The target was a DUF3850 domain-containing protein from Hyphomicrobiales.

Target sequence: MERLTSANSQKSSAHSRGEEPRQPLVHRVKSWPHLFEATLSGAKTHDMRRATDRDYQVGDILCLEEFEPGSGAYTGRELKLRITYVTSAEFPCALSGEGLSEGYCILSIKPVASDN

Starting minibinder: MLLLATIPILDSADNFYAKAVKKYEFGDLDIFVILTGGIYFVEIFDEDDGDDDDPPLAADPFYSEEDLEEFLKRFFKEEYDIDVDFKFDVLFQ

This is the structural model for those sequences.
Amino acid sequence: MERLTSANSQKSSAHSRGEEPRQPLVHRVKSWPHLFEATLSGAKTHDMRRATDRDYQVGDILCLEEFEPGSGAYTGRELKLRITYVTSAEFPCALSGEGLSEGYCILSIKPVASDN
Amino acid sequence: MLLLATIPILDSADNFYAKAVKKYEFGDLDIFVILTGGIYFVEIFDEDDGDDDDPPLAADPFYSEEDLEEFLKRFFKEEYDIDVDFKFDVLFQ
Repeated sequence: MERLTSANSQKSSAHSRGEEPRQPLVHRVKSWPHLFEATLSGAKTHDMRRATDRDYQVGDILCLEEFEPGSGAYTGRELKLRITYVTSAEFPCALSGEGLSEGYCILSIKPVASDN
Repeated sequence: MLLLATIPILDSADNFYAKAVKKYEFGDLDIFVILTGGIYFVEIFDEDDGDDDDPPLAADPFYSEEDLEEFLKRFFKEEYDIDVDFKFDVLFQ
């Protein structure tokens, strides 16, 4: 309804770093048709992505937009999933000291709950 | 070189976070093997081409290491005309 003044937001952000609730982001990414179908069916419960420009967090929405590589066009189908866990180089597994390469992440995903 | 990563289960078994395999022997391809829920997934990325919005080149499920190895041989032969010999001497013991 009302627009916010810019002066108020600047002061609060400088001191309250990491303490303000962050509204969950919606990340829109392409999905090949067979990957889209695997996720839709529940067979694929993770989504692995490069994450050089994106800040994926638990609670964010991953919106898969089905994209046909042959035609170079979106099909018009989309699927929304909630990110339940993020595995990255920052939180590597303990295996032999080698983990995910920098710039990659594995997103654990579940369908967004909705009534019927 | 193959890079394997095992992520300890910190919650229920349905949140098992898989081993990742990385190999640079094929130019700019990064290859990860993810074991989750008892299923192997192969995730292949082209380091040279693709952005954060793009899916991996391949991300298929496999139920045995033998099937996974056969898929990788076919994938590289068909897509890049490369003969590969993946042996996952695997830490899934």

All structures and effects on binding were computed, and none was tested experimentally.

The first variant changed binder aspartate 14, a loop residue with no steady target contact, to proline. This was predicted to be neutral. The proline lay against target Tyr85 and the binder shifted, without evident benefit. The starting design remained the current lead, and later edits were likewise dropped unless they improved on the lead.

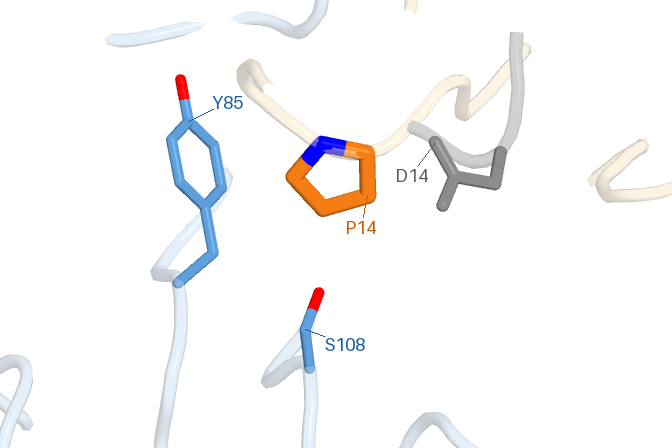
Aspartate 14 to proline near target Tyr85 and Ser108, with the old binder overlaid on the new pose (old side chain gray, new orange, target blue). Throughout, dashed lines are the polar contacts of just the one model drawn; the discussion ignores those that don't recur across predictions.

Next, binder tyrosine 17 went to phenylalanine and phenylalanine 45 to alanine. Tyr17, in a loop, had grazed target Tyr85 and Ser108, while Phe45, on strand 4, had rested on target Met48, Arg49, Arg50 and Tyr104. The pair was predicted to be tolerated. Phe17 made no steady contact and Ala45 reached only Tyr104. New hydrogen bonds to target Ser101 and Tyr104 in a shifted pose may have compensated for the missing ring.

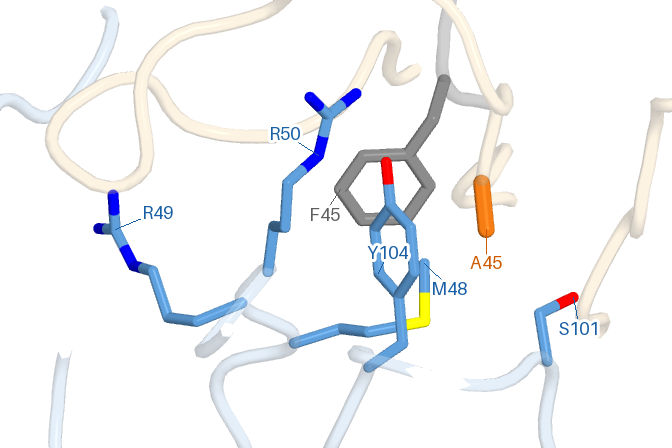
Phenylalanine 45 to alanine, with target Met48, Arg49, Arg50 and Tyr104.

Two binder loop edits followed, leucine 10 to isoleucine and glutamate 47 to methionine. The old residues had brushed target Tyr85 and Arg50, respectively. No change in binding was predicted. Ile10 had no steady partner and Met47 only skimmed target Arg50 and Tyr104, so both apparently stayed peripheral.

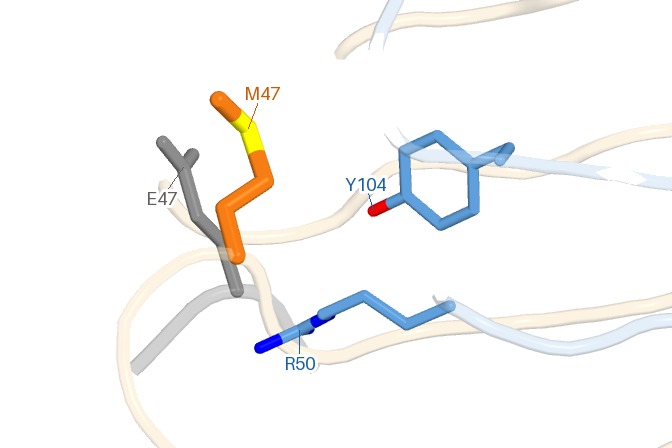
Glutamate 47 to methionine, with target Arg50 and Tyr104.

On binder strand 4, glutamate 43 was changed to valine. The glutamate had formed a salt bridge with target Lys44, hydrogen-bonded to His46 and packed against Met48. The edit was computed to be neutral. Valine kept only the Met48 contact as the pose moved, suggesting that the polar links added little, as is common when water competes for them.

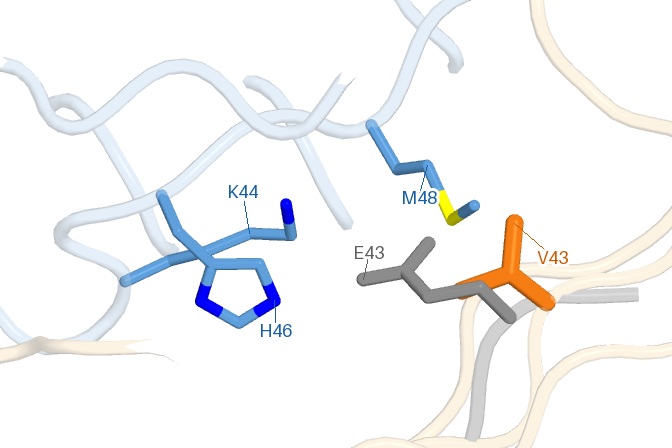
Glutamate 43 to valine, with target Lys44, His46 and Met48.

Binder phenylalanine 32, on strand 3 against target Met48, Leu100 and Tyr104, was changed to arginine. This was predicted to be severely damaging. The complex could no longer be modeled with confidence, probably because a flexible, charged side chain suited this hydrophobic patch poorly.

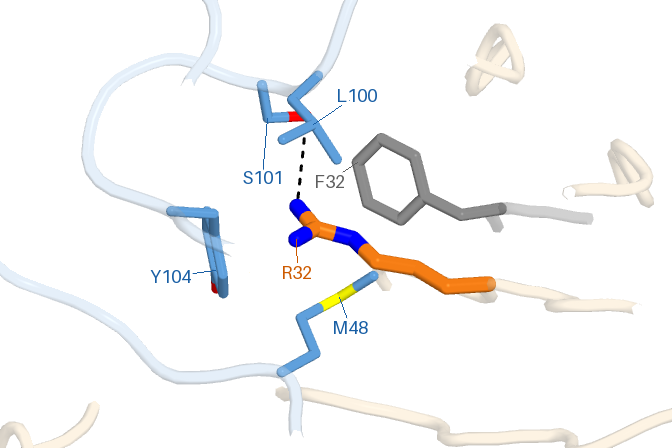
Phenylalanine 32 to arginine, with target Met48, Leu100 and Tyr104.

Another variant combined binder phenylalanine 45 to glutamate with aspartate 52 to asparagine. Phe45 had covered the patch around target Met48. Asp52, in an acidic loop, had touched target Arg50, Ala51 and Thr52 and hydrogen-bonded to Thr52 and the backbone of target Asp53. The result was a predicted loss. Glu45 touched only Tyr104, while Asn52 met Arg50 and bonded to target Asp53. A charge beside hydrophobic surface may have been costly, though neither edit was isolated.

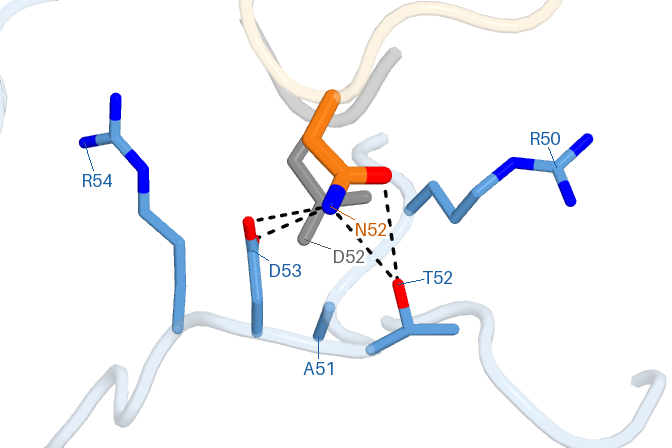
Aspartate 52 to asparagine, with target Arg50 through Arg54.

Binder phenylalanine 45 to tyrosine was then paired with aspartate 53 to glutamate. Phe45 had lain across target Met48, Arg49, Arg50 and Tyr104. The loop aspartate had made a salt bridge with target Arg54 and used its backbone to bond to Lys30 and Arg49. Together the edits were computed to be unfavorable. Tyr45 kept most of the packing and bonded to the Met48 backbone. Glu53 reached target Val29 but lost Arg49 and Arg54, a plausible but unproven cause.

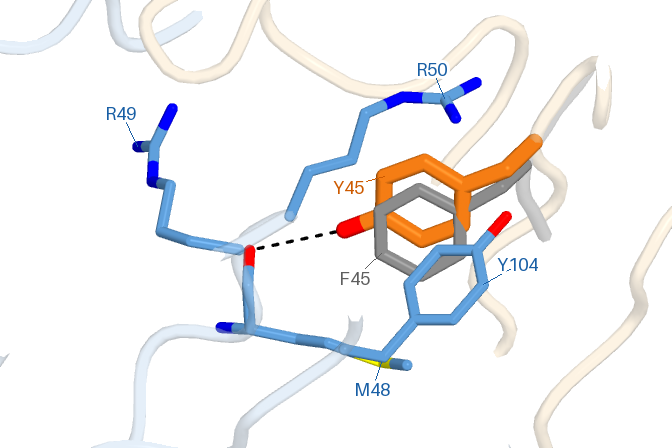
Phenylalanine 45 to tyrosine, with target Met48, Arg49, Arg50 and Tyr104.

Binder alanine 5 to lysine came with glutamate 43 to aspartate. Ala5, on strand 1, had lacked a steady partner, whereas Glu43 had engaged target Lys44, His46 and Met48. The combination was predicted to be tolerated. In an altered pose, Lys5 reached target Glu98 and the shorter Asp43 hardly met His46 or Met48. The Lys44 salt bridge again looked dispensable.

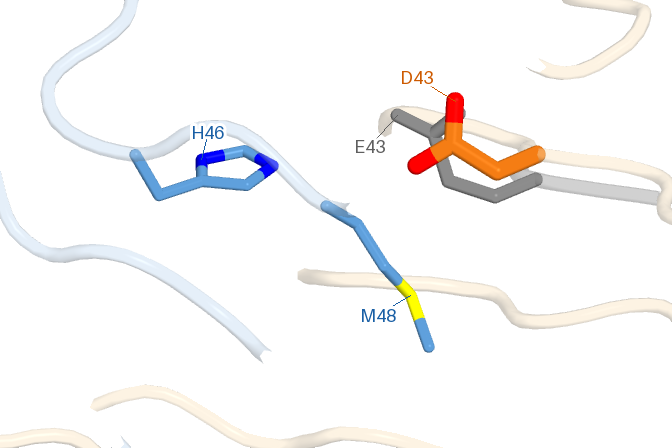
Glutamate 43 to aspartate near target His46 and Met48, with the old binder overlaid on the new pose.

Binder threonine 36, on strand 3, went to aspartate, and glutamate 47 to arginine. They had only grazed target His46 and Arg50, respectively. This variant was predicted to stabilize the complex and became the current lead, with both edits kept. Asp36 hydrogen-bonded to the side chains and backbone of target Thr45 and His46, while Arg47 stayed marginal. The carboxylate, a good acceptor, was the likelier contributor, but the binder also shifted and gained contacts with target Tyr85, Cys93 and Ser108.

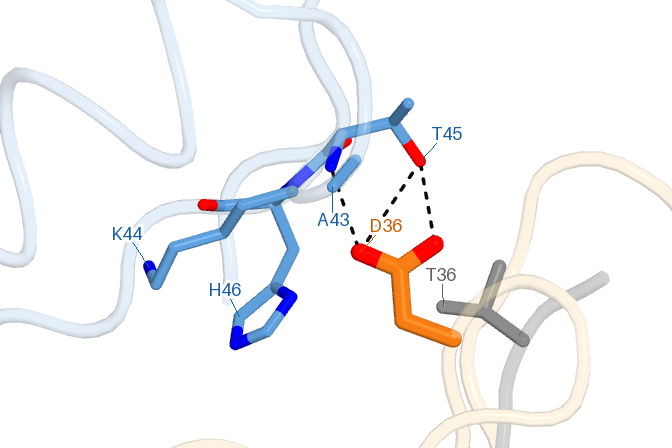
Threonine 36 to aspartate, with target Ala43, Lys44, Thr45 and His46.

On this lead, binder leucine 10 was changed to aspartate and aspartate 52 to serine. Leu10 had no steady contact, while Asp52 lay along target Arg50 to Arg54, close to the like charge of target Asp53. The computed effect was neutral. Asp10 found no partner, and Ser52 bonded to target Asp53 and Arg54. Relief of repulsion may have balanced the lost contacts.

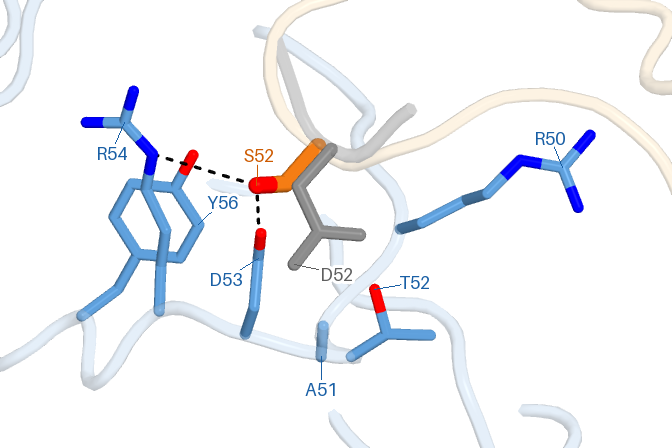
Aspartate 52 to serine, with target Arg50 through Arg54 and Tyr56.

The next edits were binder phenylalanine 32 to methionine and aspartate 60 to asparagine. Phe32 had sat on target Met48, Leu100 and Tyr104, and Asp60, on strand 5, had hydrogen-bonded to target His34. They were predicted to be deleterious. Met32 missed Leu100, Asn60 lost the hydrogen bond, and the pose moved. Methionine may have filled the patch less well than a ring, but either edit could have been responsible.

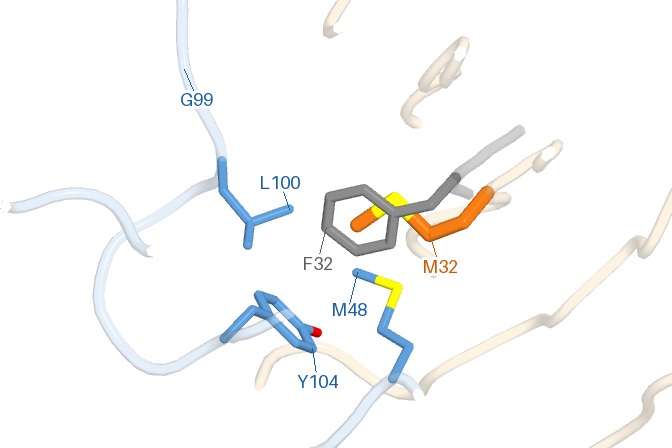
Phenylalanine 32 to methionine, with target Met48, Leu100 and Tyr104.

Binder aspartate 52, with its hydrogen bonds along target Thr52 to Arg54, was changed to glutamate. The longer acid was predicted to be tolerated. It kept the same bonds and the same nearby like charge, suggesting that the loop could absorb the extra length.

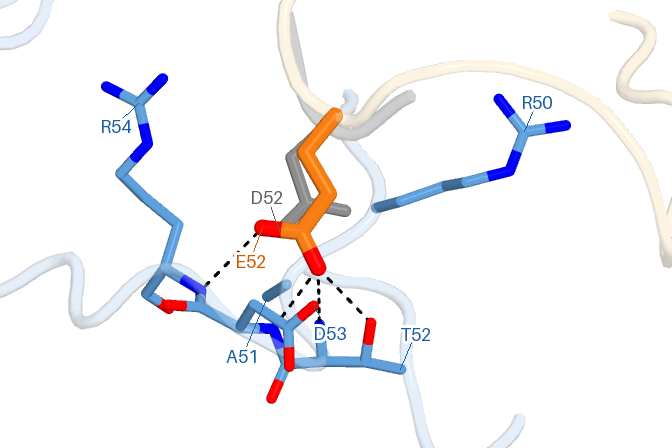
Aspartate 52 to glutamate, with target Arg50 through Arg54.

Binder isoleucine 7, a loop residue without steady target contact, went to valine. Predicted binding was essentially unchanged, presumably because the valine also stayed clear of the target.

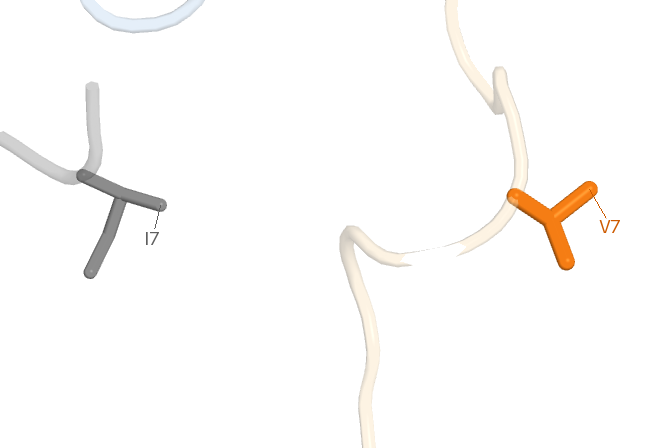
Isoleucine 7 to valine, with the old binder overlaid on the new pose and no target residue close enough to draw.

In the acidic loop, binder aspartate 54 went to glycine and proline 55 to methionine. Asp54 had made a salt bridge with target Lys30 and a backbone hydrogen bond to Arg49, and Pro55 had rested on Lys30 and Trp32. The pair gave a predicted gain and was carried into the current lead. Gly54 bonded backbone to backbone with target Arg50, Met55 retained the proline's partners, and binder Pro56 settled on Trp32. Added flexibility may have let the loop fit better, though the edits were not separated.

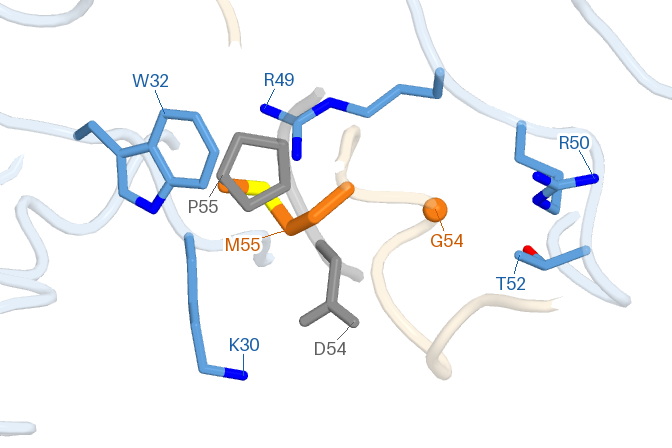
Aspartate 54 to glycine and proline 55 to methionine, with target Lys30, Trp32, Arg49 and Arg50.

Binder aspartate 52 to serine was then combined with proline 56 to phenylalanine. Asp52 now bonded through its backbone to target Arg54, and Pro56 lay on Trp32. A large loss was predicted. Ser52 bonded to target Asp53 and Arg54, but Phe56 scarcely reached Trp32, and the bond from binder Gly54 to target Arg50 disappeared. Since Ser52 had been tolerated on an earlier lead, losing the proline's shape was the likelier cause.

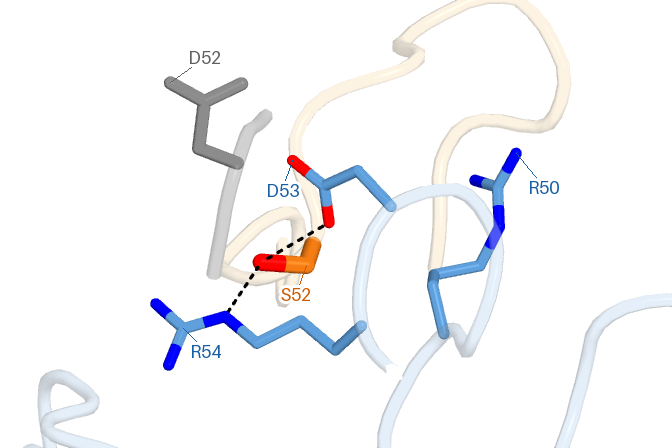
Aspartate 52 to serine, with target Arg50, Asp53 and Arg54.

Binder isoleucine 34, on strand 3 against target His46 and Met48, was changed to tryptophan. This was predicted to destabilize the complex. Trp34 touched only Met48, and binder Lys19 and Asp36 lost contacts with target Thr45. The bulky ring probably pushed the binder out of position.

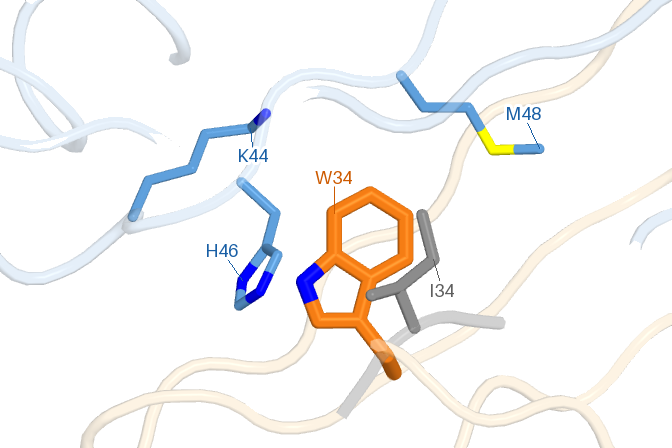
Isoleucine 34 to tryptophan, with target Lys44, His46 and Met48.

Binder leucine 10 to phenylalanine accompanied aspartate 52 to tryptophan. In the current lead, Leu10 touched target Tyr85 and Leu95 and made a backbone bond to Ser108, while Asp52 made one to Arg54. The variant was computed to be strongly unfavorable. No reliable binding arrangement emerged, so contacts could not explain the result, although either ring might have caused crowding.

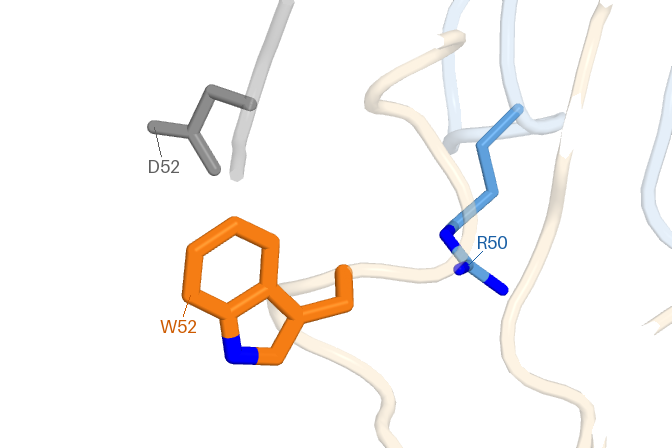
Aspartate 52 to tryptophan near target Arg50, with the variant overlaid on the earlier pose.

On strand 5, binder proline 61, which had touched target His34, went to phenylalanine. The edit was predicted to be beneficial and joined the current lead. Phe61 spread across target His34, Leu35 and Ala38, and binder Phe32 regained contact with target Leu100. The ring likely covered a largely hydrophobic helix face that proline could not span.

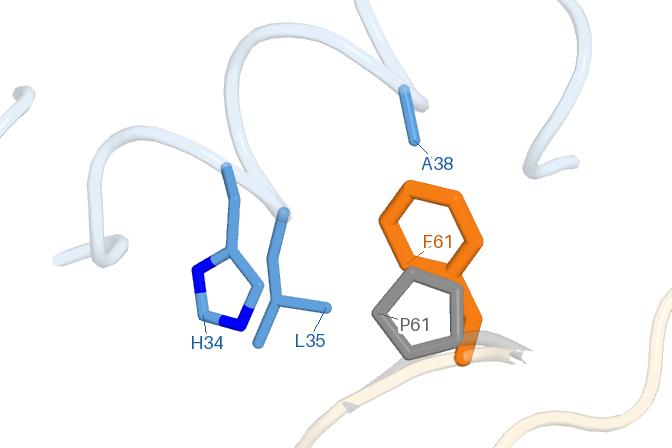
Proline 61 to phenylalanine, with target His34, Leu35 and Ala38.

Binder isoleucine 9, in a loop with no steady target partner, was changed to valine. This was predicted to be neutral, consistent with the valine also making no lasting contact.

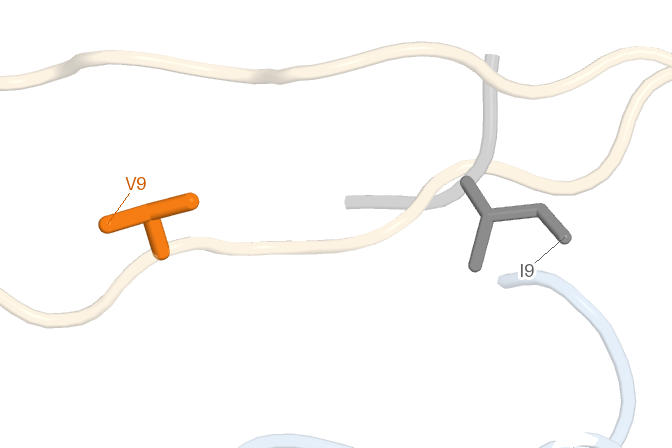
Isoleucine 9 to valine, with the old binder overlaid on the new pose and no target residue close enough to draw.

The best design carried threonine 36 to aspartate, glutamate 47 to arginine, aspartate 54 to glycine, proline 55 to methionine and proline 61 to phenylalanine. It was predicted to be far more favorable than the start, with a confidently modeled interface.

Final minibinder: MLLLATIPILDSADNFYAKAVKKYEFGDLDIFVILDGGIYFVEIFDRDDGDDDGMPLAADFFYSEEDLEEFLKRFFKEEYDIDVDFKFDVLFQ

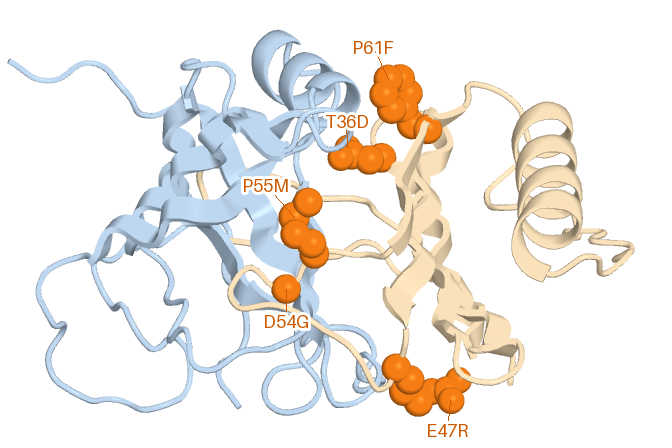
The final complex, with the target pale blue, the binder pale orange and the changed side chains as orange spheres.

Overall, the predictions favored hydrophobic cover of two target surfaces. Binder Phe32 and the compact Ile34 suited the patch around target Met48, Leu100 and Tyr104, and binder Phe61 suited the helix bearing His34, Leu35 and Ala38. Binder Phe45 also covered the first patch, although alanine was tolerated there in one pairing.

With less certainty, because the edits came in pairs, the predictions favored an acceptor such as aspartate at binder position 36, facing target Thr45 and His46. They also favored binder Asp53, Gly54, Met55 and Pro56 along target Lys30, Trp32, Arg49, Arg50 and Arg54. Binder positions 7, 9, 14 and 43 accepted the edits tried. The clearest things to avoid were arginine at binder position 32 and tryptophan at 34, while variants with glutamate at 45 or large rings at 10, 52 or 56 were also predicted to be damaging.